User: How can a binder cover exposed nonpolar side chains while also satisfying the backbone groups and charges around them? That is the problem at this site on an SprT-like domain-containing protein.

Target: MKIEKIKLPIYHGTLIVIKTKKMSKVAAKYDLKNCDDCDAITFVRSNKKGIKKYFVAFENAKPSIIAHETVHVVNYIYQHHCIELDRFNDEPQAYLTGFIFDEIYKSLNKKNGNKQQ

Starting minibinder: GREERIRRALLRFLREKGMPYSDEAVDVFVRFAAAEDDPELRERLLDELAEAVRADIRARGVNLSSKGSRAYAMIKAALQAIEEAFLRWVRQQ

Backbone model:
Amino acid sequence: MKIEKIKLPIYHGTLIVIKTKKMSKVAAKYDLKNCDDCDAITFVRSNKKGIKKYFVAFENAKPSIIAHETVHVVNYIYQHHCIELDRFNDEPQAYLTGFIFDEIYKSLNKKNGNKQQ
Amino acid sequence: GREERIRRALLRFLREKGMPYSDEAVDVFVRFAAAEDDPELRERLLDELAEAVRADIRARGVNLSSKGSRAYAMIKAALQAIEEAFLRWVRQQ
């Protein structure tokens, strides 16, 4: 299980990216239910000061799965900050989505150059 | 005055949402929010606010995109969304 913590630049809080071979280990560590056969899961924790930690855990890191979890993270950030989704003024959402996707992707692919098919 | 009332509300909002901006960023945010009837002033203040927030990000040791104009666009878009959320939150208090 590999865990990386990424501080969020504008909205604050921390994005925590977990790479695992077995999601059951993540479920046990964080006391999660209903994730028996998940390729990925997103969940949120707060500390006593209200600072959010946004967790995303992956057994499978293909881009479509990353995109799916990215939507969940963006929605949690928006919900926490009382920002409403606005399909007619979506630049804030678009930029945040790109940032979260890129940070997850980079974290899951950090061992450059050695990956075999 | 009005700016003082905005500042008190903004500090409550930022604390509740876990966004500890520097005093400089808060000062500029207050003036930005108070300038509702002056679009040219709002644009200059938004640029100034984005610079203050970028400075806060750097002081925290948090990386953002190294391309200056894209980093600014991302920060400005987020700040406009945050101000809209703040003003909506104020009306509900």

Expert: The binder's fourth helix lies across target Ile10, Tyr11, Ile83, Pro92 and Tyr95, while its third helix meets target Pro9. All structures and outcomes here are computed, not measured. Each variant is made from, and compared with, the best design so far, called the parent.

User: Binder loop residue Pro20 rests against target His12. Is Pro20→Asp a gain or a loss?

Expert: A predicted gain, so it becomes the parent. Asp20 makes a backbone hydrogen bond to target His12, and binder Tyr21 settles against that histidine. Removing proline probably frees the backbone for this pairing.

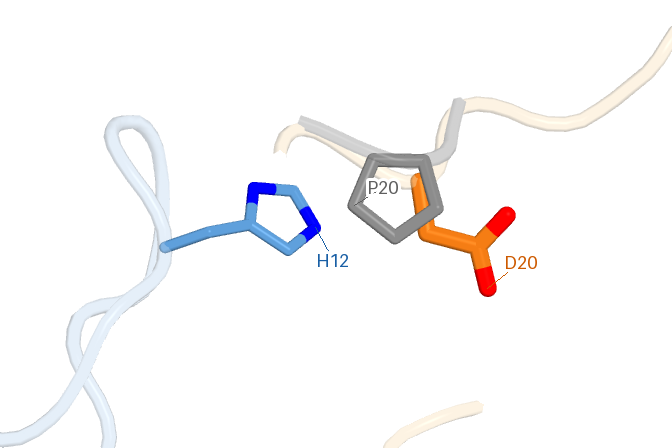
Pro20→Asp beside target His12, with the old side chain gray, the new one orange and the target blue. Each close-up shows one of several predicted models, with close polar atoms joined by dashes; some don't hold up in repeat predictions, and the text doesn't count them.

User: Arg60, in the binder's third helix, hydrogen-bonds to target His12 and the backbone of Leu8 and Pro9. How would binding shift with Arg60→Thr?

Expert: It is predicted to weaken. Threonine keeps no stable contact, probably being too short to reach those partners.

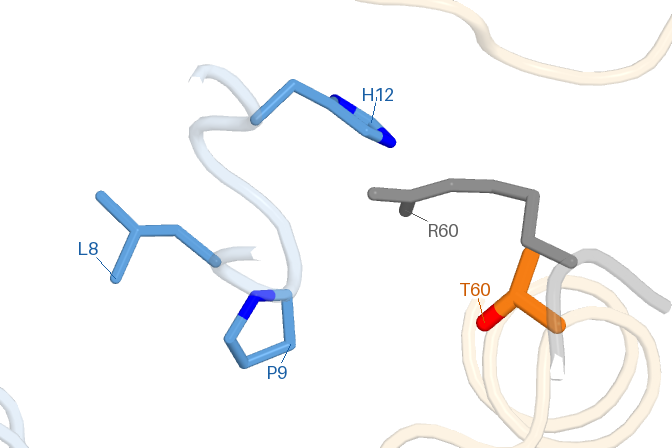
Arg60→Thr near target Leu8, Pro9 and His12.

User: Binder Lys17, in the first helix, touches target His80 and His81. In the fourth, Ala73 meets target Tyr95, and Ala78 target Ile10 and Tyr11. Does Lys17→Arg/Ala73→Lys/Ala78→Gly strengthen or weaken the complex?

Expert: Neither, by prediction, and the parent stays. Arg17 keeps the hydrogen bonds to target His80, while Lys73 and Gly78 only graze the target.

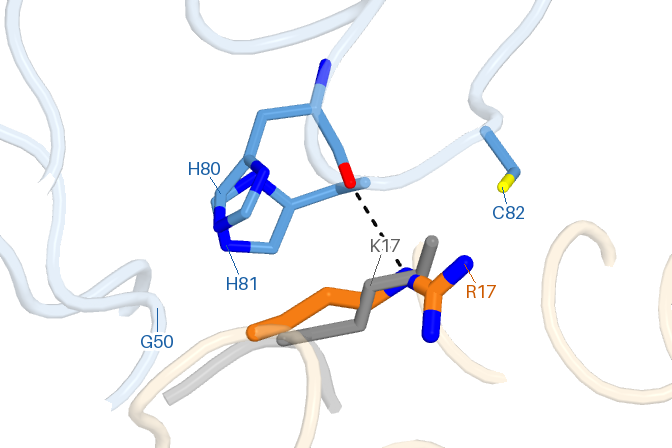
Lys17→Arg near target His80 and His81.

User: Binder loop residue Val62 lies against target Lys7 and Pro9. How does binding shift, if at all, with Val62→Ile?

Expert: Predicted binding hardly shifts, so the replacement is not kept. Isoleucine, similarly branched and nonpolar, covers the same residues.

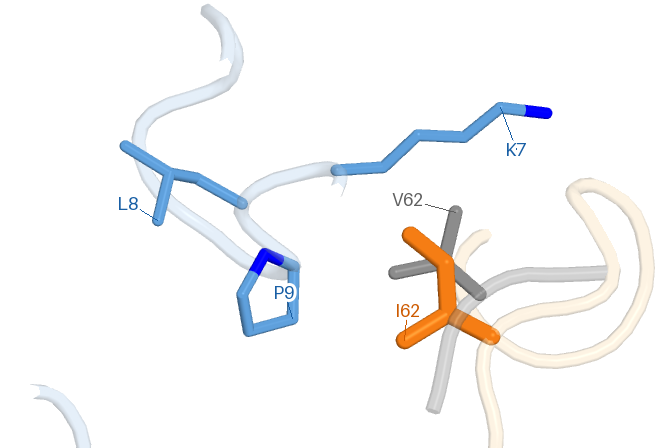
Val62→Ile near target Lys7, Leu8 and Pro9.

User: Binder Ile57, in the third helix, sits on target Pro9. Is Ile57→Leu/Arg60→Lys/Ala78→Phe, which also changes the hydrogen-bonding arginine and the alanine facing target Ile10, an improvement?

Expert: No, a large predicted step backward. No reliable binding arrangement emerges, so contacts cannot explain it, though crowding by phenylalanine is plausible.

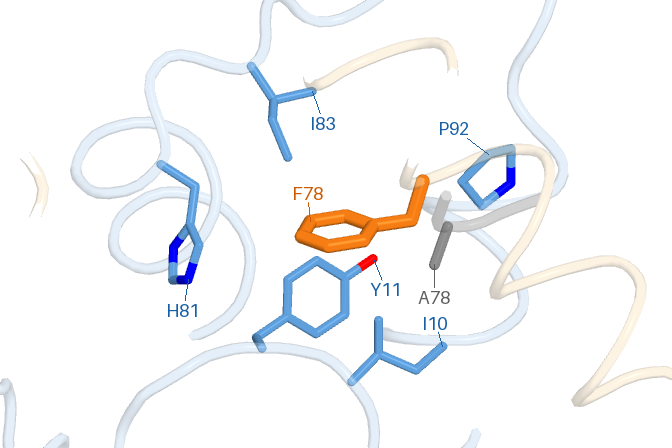
Ala78→Phe near target Ile10, Tyr11 and Pro92.

User: Binder Ala77, in the fourth helix, touches target Glu91, Pro92 and Tyr95. Is binding impaired by Ala77→Phe?

Expert: No, predicted binding is preserved, and the parent stays. The ring meets the same residues, suggesting spare room but little reward for filling it.

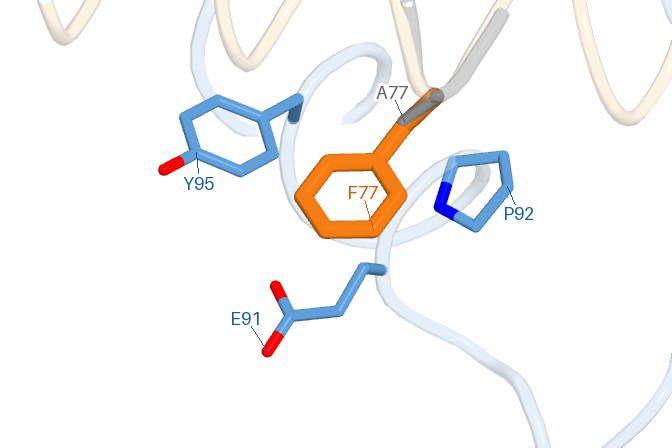
Ala77→Phe near target Glu91, Pro92 and Tyr95.

User: Is Ala73→Lys alone, at the contact with target Tyr95, a gain or a loss?

Expert: A wash in the predictions, and it is not kept. Lysine only brushes the tyrosine, so this contact probably contributes little.

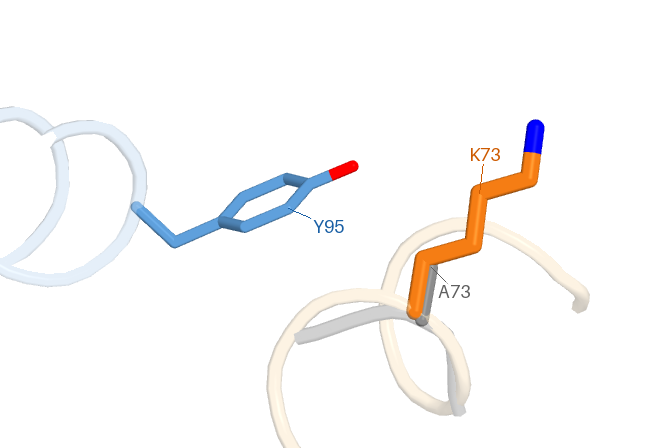
Ala73→Lys beside target Tyr95.

User: Binder loop residue Tyr21 touches target His12 and hydrogen-bonds to the Ile10 backbone. Binder Ala77 and Ala81 flank target Pro92, with Ala81 also meeting target Ile83. What would Tyr21→Ile/Ala77→Leu/Ala81→Ser do?

Expert: It would be expected to weaken binding greatly. Ile21 loses the hydrogen bond, Leu77 misses target Tyr95, and polar Ser81 makes only glancing contact. Any of these could contribute.

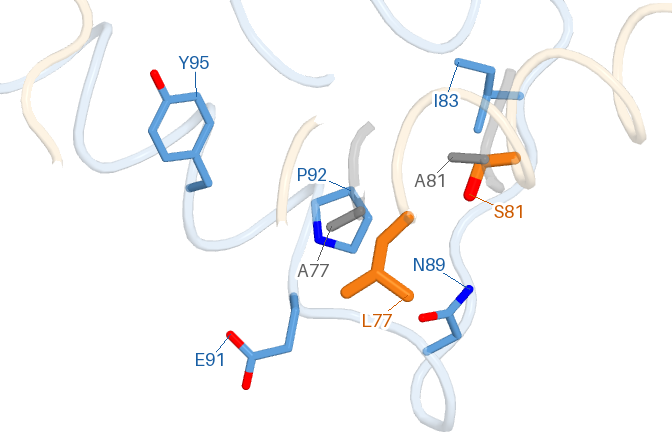
Ala77→Leu/Ala81→Ser near target Ile83, Pro92 and Tyr95.

User: Along the binder's fourth helix, Ile82 touches target Tyr11, Ala85 meets target Cys82 and Ile83, and Arg88 bonds to target Glu84 and the Cys82 backbone. Does Ile82→Phe/Ala85→Asn/Arg88→Lys strengthen or weaken the complex?

Expert: It greatly weakens the modelled complex. Lys88 keeps the salt bridge, but neither it nor Asn85 holds target Cys82, and Phe82 leaves target Tyr11. Charge pairing apparently cannot make up for the lost fit.

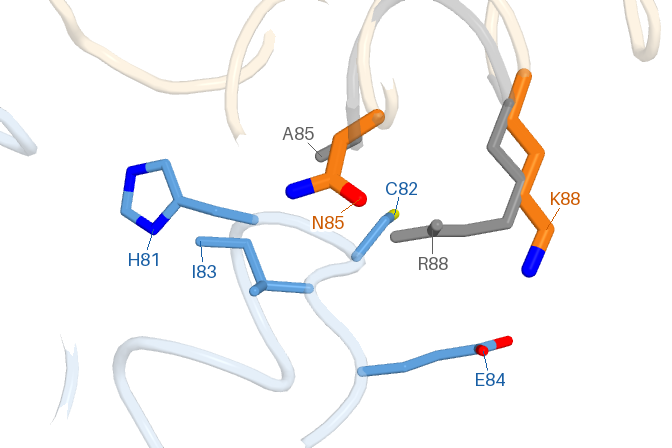
Ala85→Asn/Arg88→Lys near target Cys82, Ile83 and Glu84.

User: Binder Ala73, Met74 and Ala77 surround target Tyr95, with Met74 also reaching target Ile10. How does binding shift with Ala73→Arg/Met74→Tyr/Ala77→Leu?

Expert: Downward, as computed. Arg73 hydrogen-bonds to target Tyr95 and Tyr74 reaches target Leu96, but binder Ala81 loses target Ile83. The combined bulk may unseat the helix.

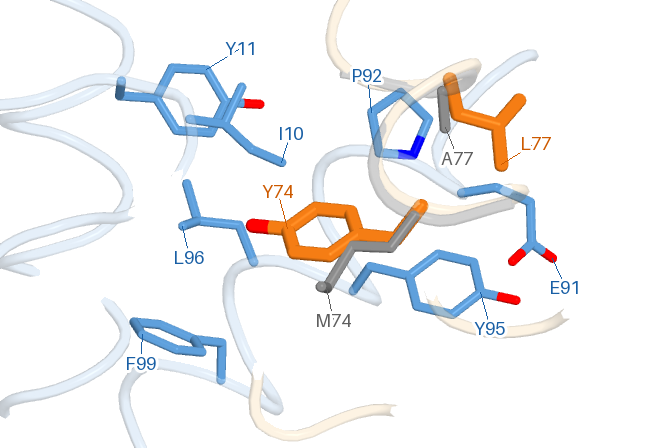
Met74→Tyr/Ala77→Leu near target Ile10, Tyr95 and Leu96.

User: Is Ile57→His, at the contact with target Pro9, an improvement on the parent?

Expert: No, it is predicted to be far worse. Histidine adds a hydrogen bond to the target Ile10 backbone, but binder Arg60 loses its bond to target Pro9, and binder Met19 and Ala81 lose some packing. A polar ring here may disturb the surrounding fit.

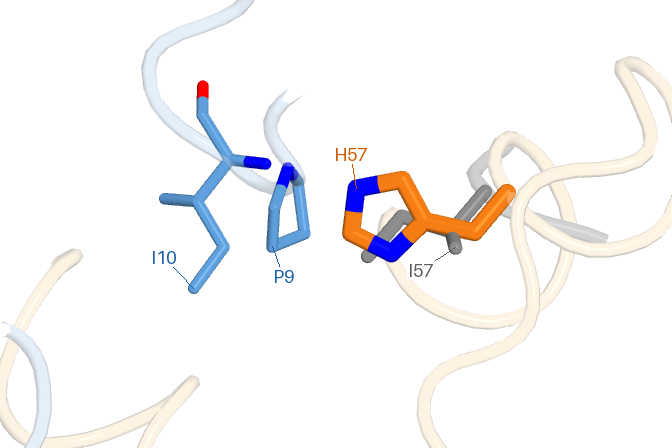
Ile57→His near target Pro9 and Ile10.

User: Binder Ala78 nestles against target Ile10 and Tyr11. Is binding impaired by Ala78→Trp?

Expert: Yes, severely, in the prediction. Tryptophan reaches as far as target Leu96 and Phe99 and hydrogen-bonds to the Pro92 backbone, yet binder Arg60, Ile75 and Ala77 each give up an interaction. It probably wedges the surfaces apart.

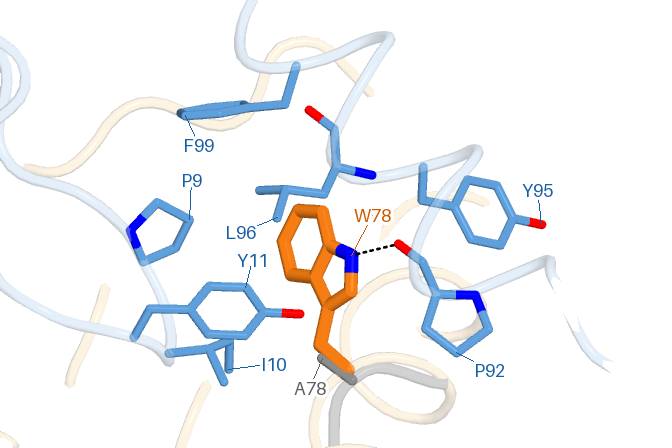
Ala78→Trp near target Ile10, Tyr11, Pro92 and Phe99.

User: Is Ala78→Leu, facing the same target Ile10 and Tyr11, a gain or a loss?

Expert: A large predicted loss, with no dependable structure to inspect. Since the variant containing glycine holds up and all those with larger residues fall, binder position 78 seems to need a small one.

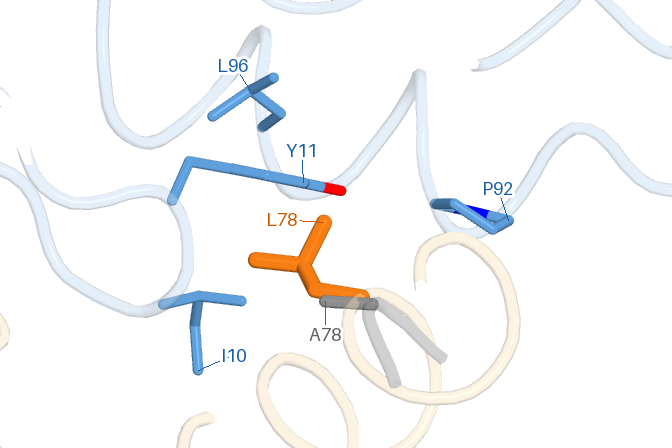
Ala78→Leu near target Ile10, Tyr11, Pro92 and Leu96.

User: Binder Asp20 and Arg60 bond to target His12, while binder Ile57 and Arg60 hold target Pro9. How would binding shift with Asp20→Gly/Ile57→Thr/Arg60→Lys?

Expert: It is expected to weaken. Gly20 keeps the backbone hydrogen bond, but Thr57 only skims target Pro9 and Lys60 finds no lasting partner. Lysine seemingly cannot reproduce arginine's spread of hydrogen bonds, though its effect is not isolated.

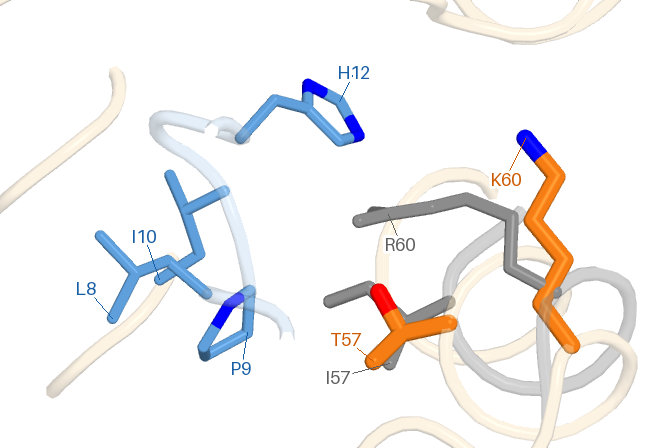
Ile57→Thr/Arg60→Lys near target Leu8, Pro9 and His12.

User: Binder loop residue Met19 lies among target Tyr11, His12 and His81. Does Met19→Gln strengthen or weaken the complex?

Expert: It weakens the predicted complex. Glutamine loses target Tyr11, and binder Arg60 lets go of target His12. A polar amide probably suits these rings less than methionine's nonpolar chain.

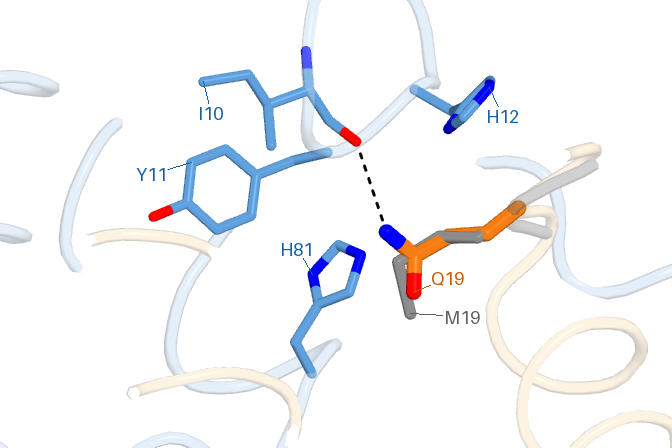
Met19→Gln near target Tyr11, His12 and His81.

User: On the binder, first-helix Glu16 grazes target His80, loop Ser65 touches target Phe99, and fourth-helix Arg70 meets target Tyr95. How does binding shift with Glu16→Phe/Ser65→Lys/Arg70→Phe?

Expert: Sharply downward, by prediction. The phenylalanines add little contact, while Lys65 leaves target Phe99 and sits near target Lys106. Repulsion may contribute, but the replacements cannot be separated.

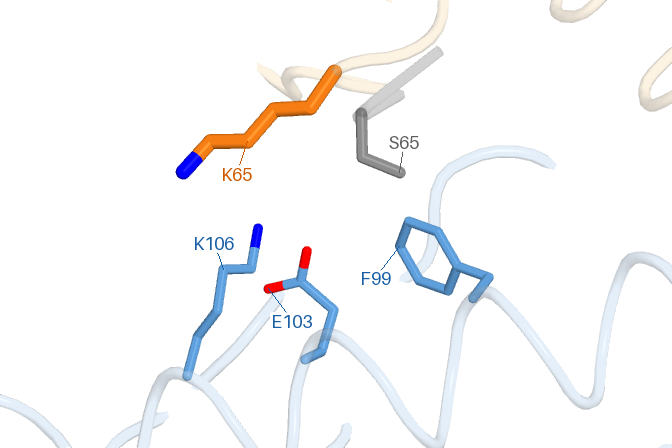
Ser65→Lys near target Phe99, Glu103 and Lys106.

User: Binder Val62 touches target Lys7 and Pro9. In the binder's fourth helix, Glu84 brushes target Asn89, and Ala85 meets target Cys82 and Ile83. Is Val62→Ile/Glu84→Lys/Ala85→Gly an improvement?

Expert: Yes, a predicted improvement, and it becomes the parent. Ile62 keeps the same contacts and is neutral alone, which points toward the other replacements. Lys84 lightly touches target Asp86, plausibly a better charge match, and Gly85 may make room for binder Trp89, which now meets target Cys82.

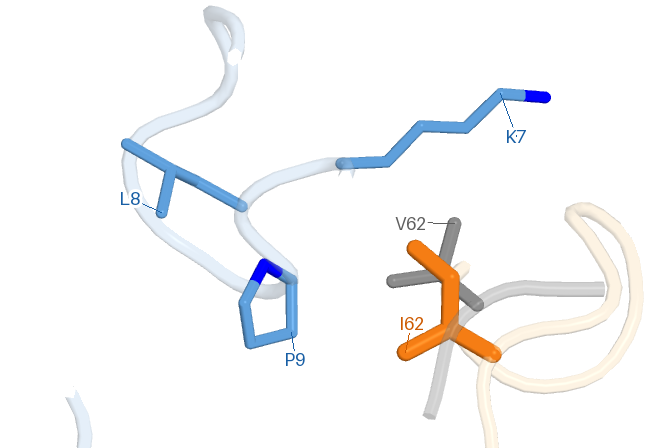
Val62→Ile near target Lys7, Leu8 and Pro9.

User: Which design is best overall?

Expert: The one carrying Pro20→Asp/Val62→Ile/Glu84→Lys/Ala85→Gly, predicted to bind far better than the start.

Final sequence: GREERIRRALLRFLREKGMDYSDEAVDVFVRFAAAEDDPELRERLLDELAEAVRADIRARGINLSSKGSRAYAMIKAALQAIEKGFLRWVRQQ

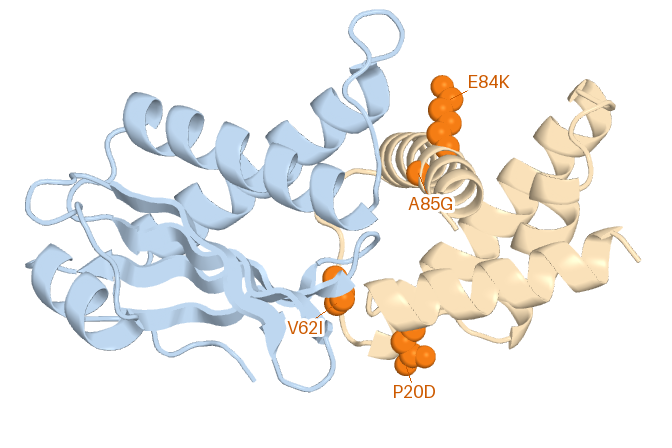
The final complex, with the target pale blue, the binder pale orange and side chains that differ from the start as orange spheres.

User: What does this target want from a binder?

Expert: The predictions favor a close-fitting nonpolar helix face, with binder Met74, Ile75, Ala77, Ala78, Ala81 and Ile82 covering target Ile10, Tyr11, Ile83, Pro92 and Tyr95. Binder position 78 should stay small, whereas 77 tolerates a ring.

Around that face, they favor binder Arg60 for bonding to the target backbone, nonpolar Ile57 and Met19, valine or isoleucine at 62, and a backbone free to hydrogen-bond at 20. Binder Lys84 and Gly85 are supported only in combination, alongside Arg88's salt bridge to target Glu84.

They disfavor bulk at binder position 78, shortening Arg60, polar replacements at 19 or 57, and possibly positive charge near target Lys106. Added contacts are not expected to help when they displace existing ones.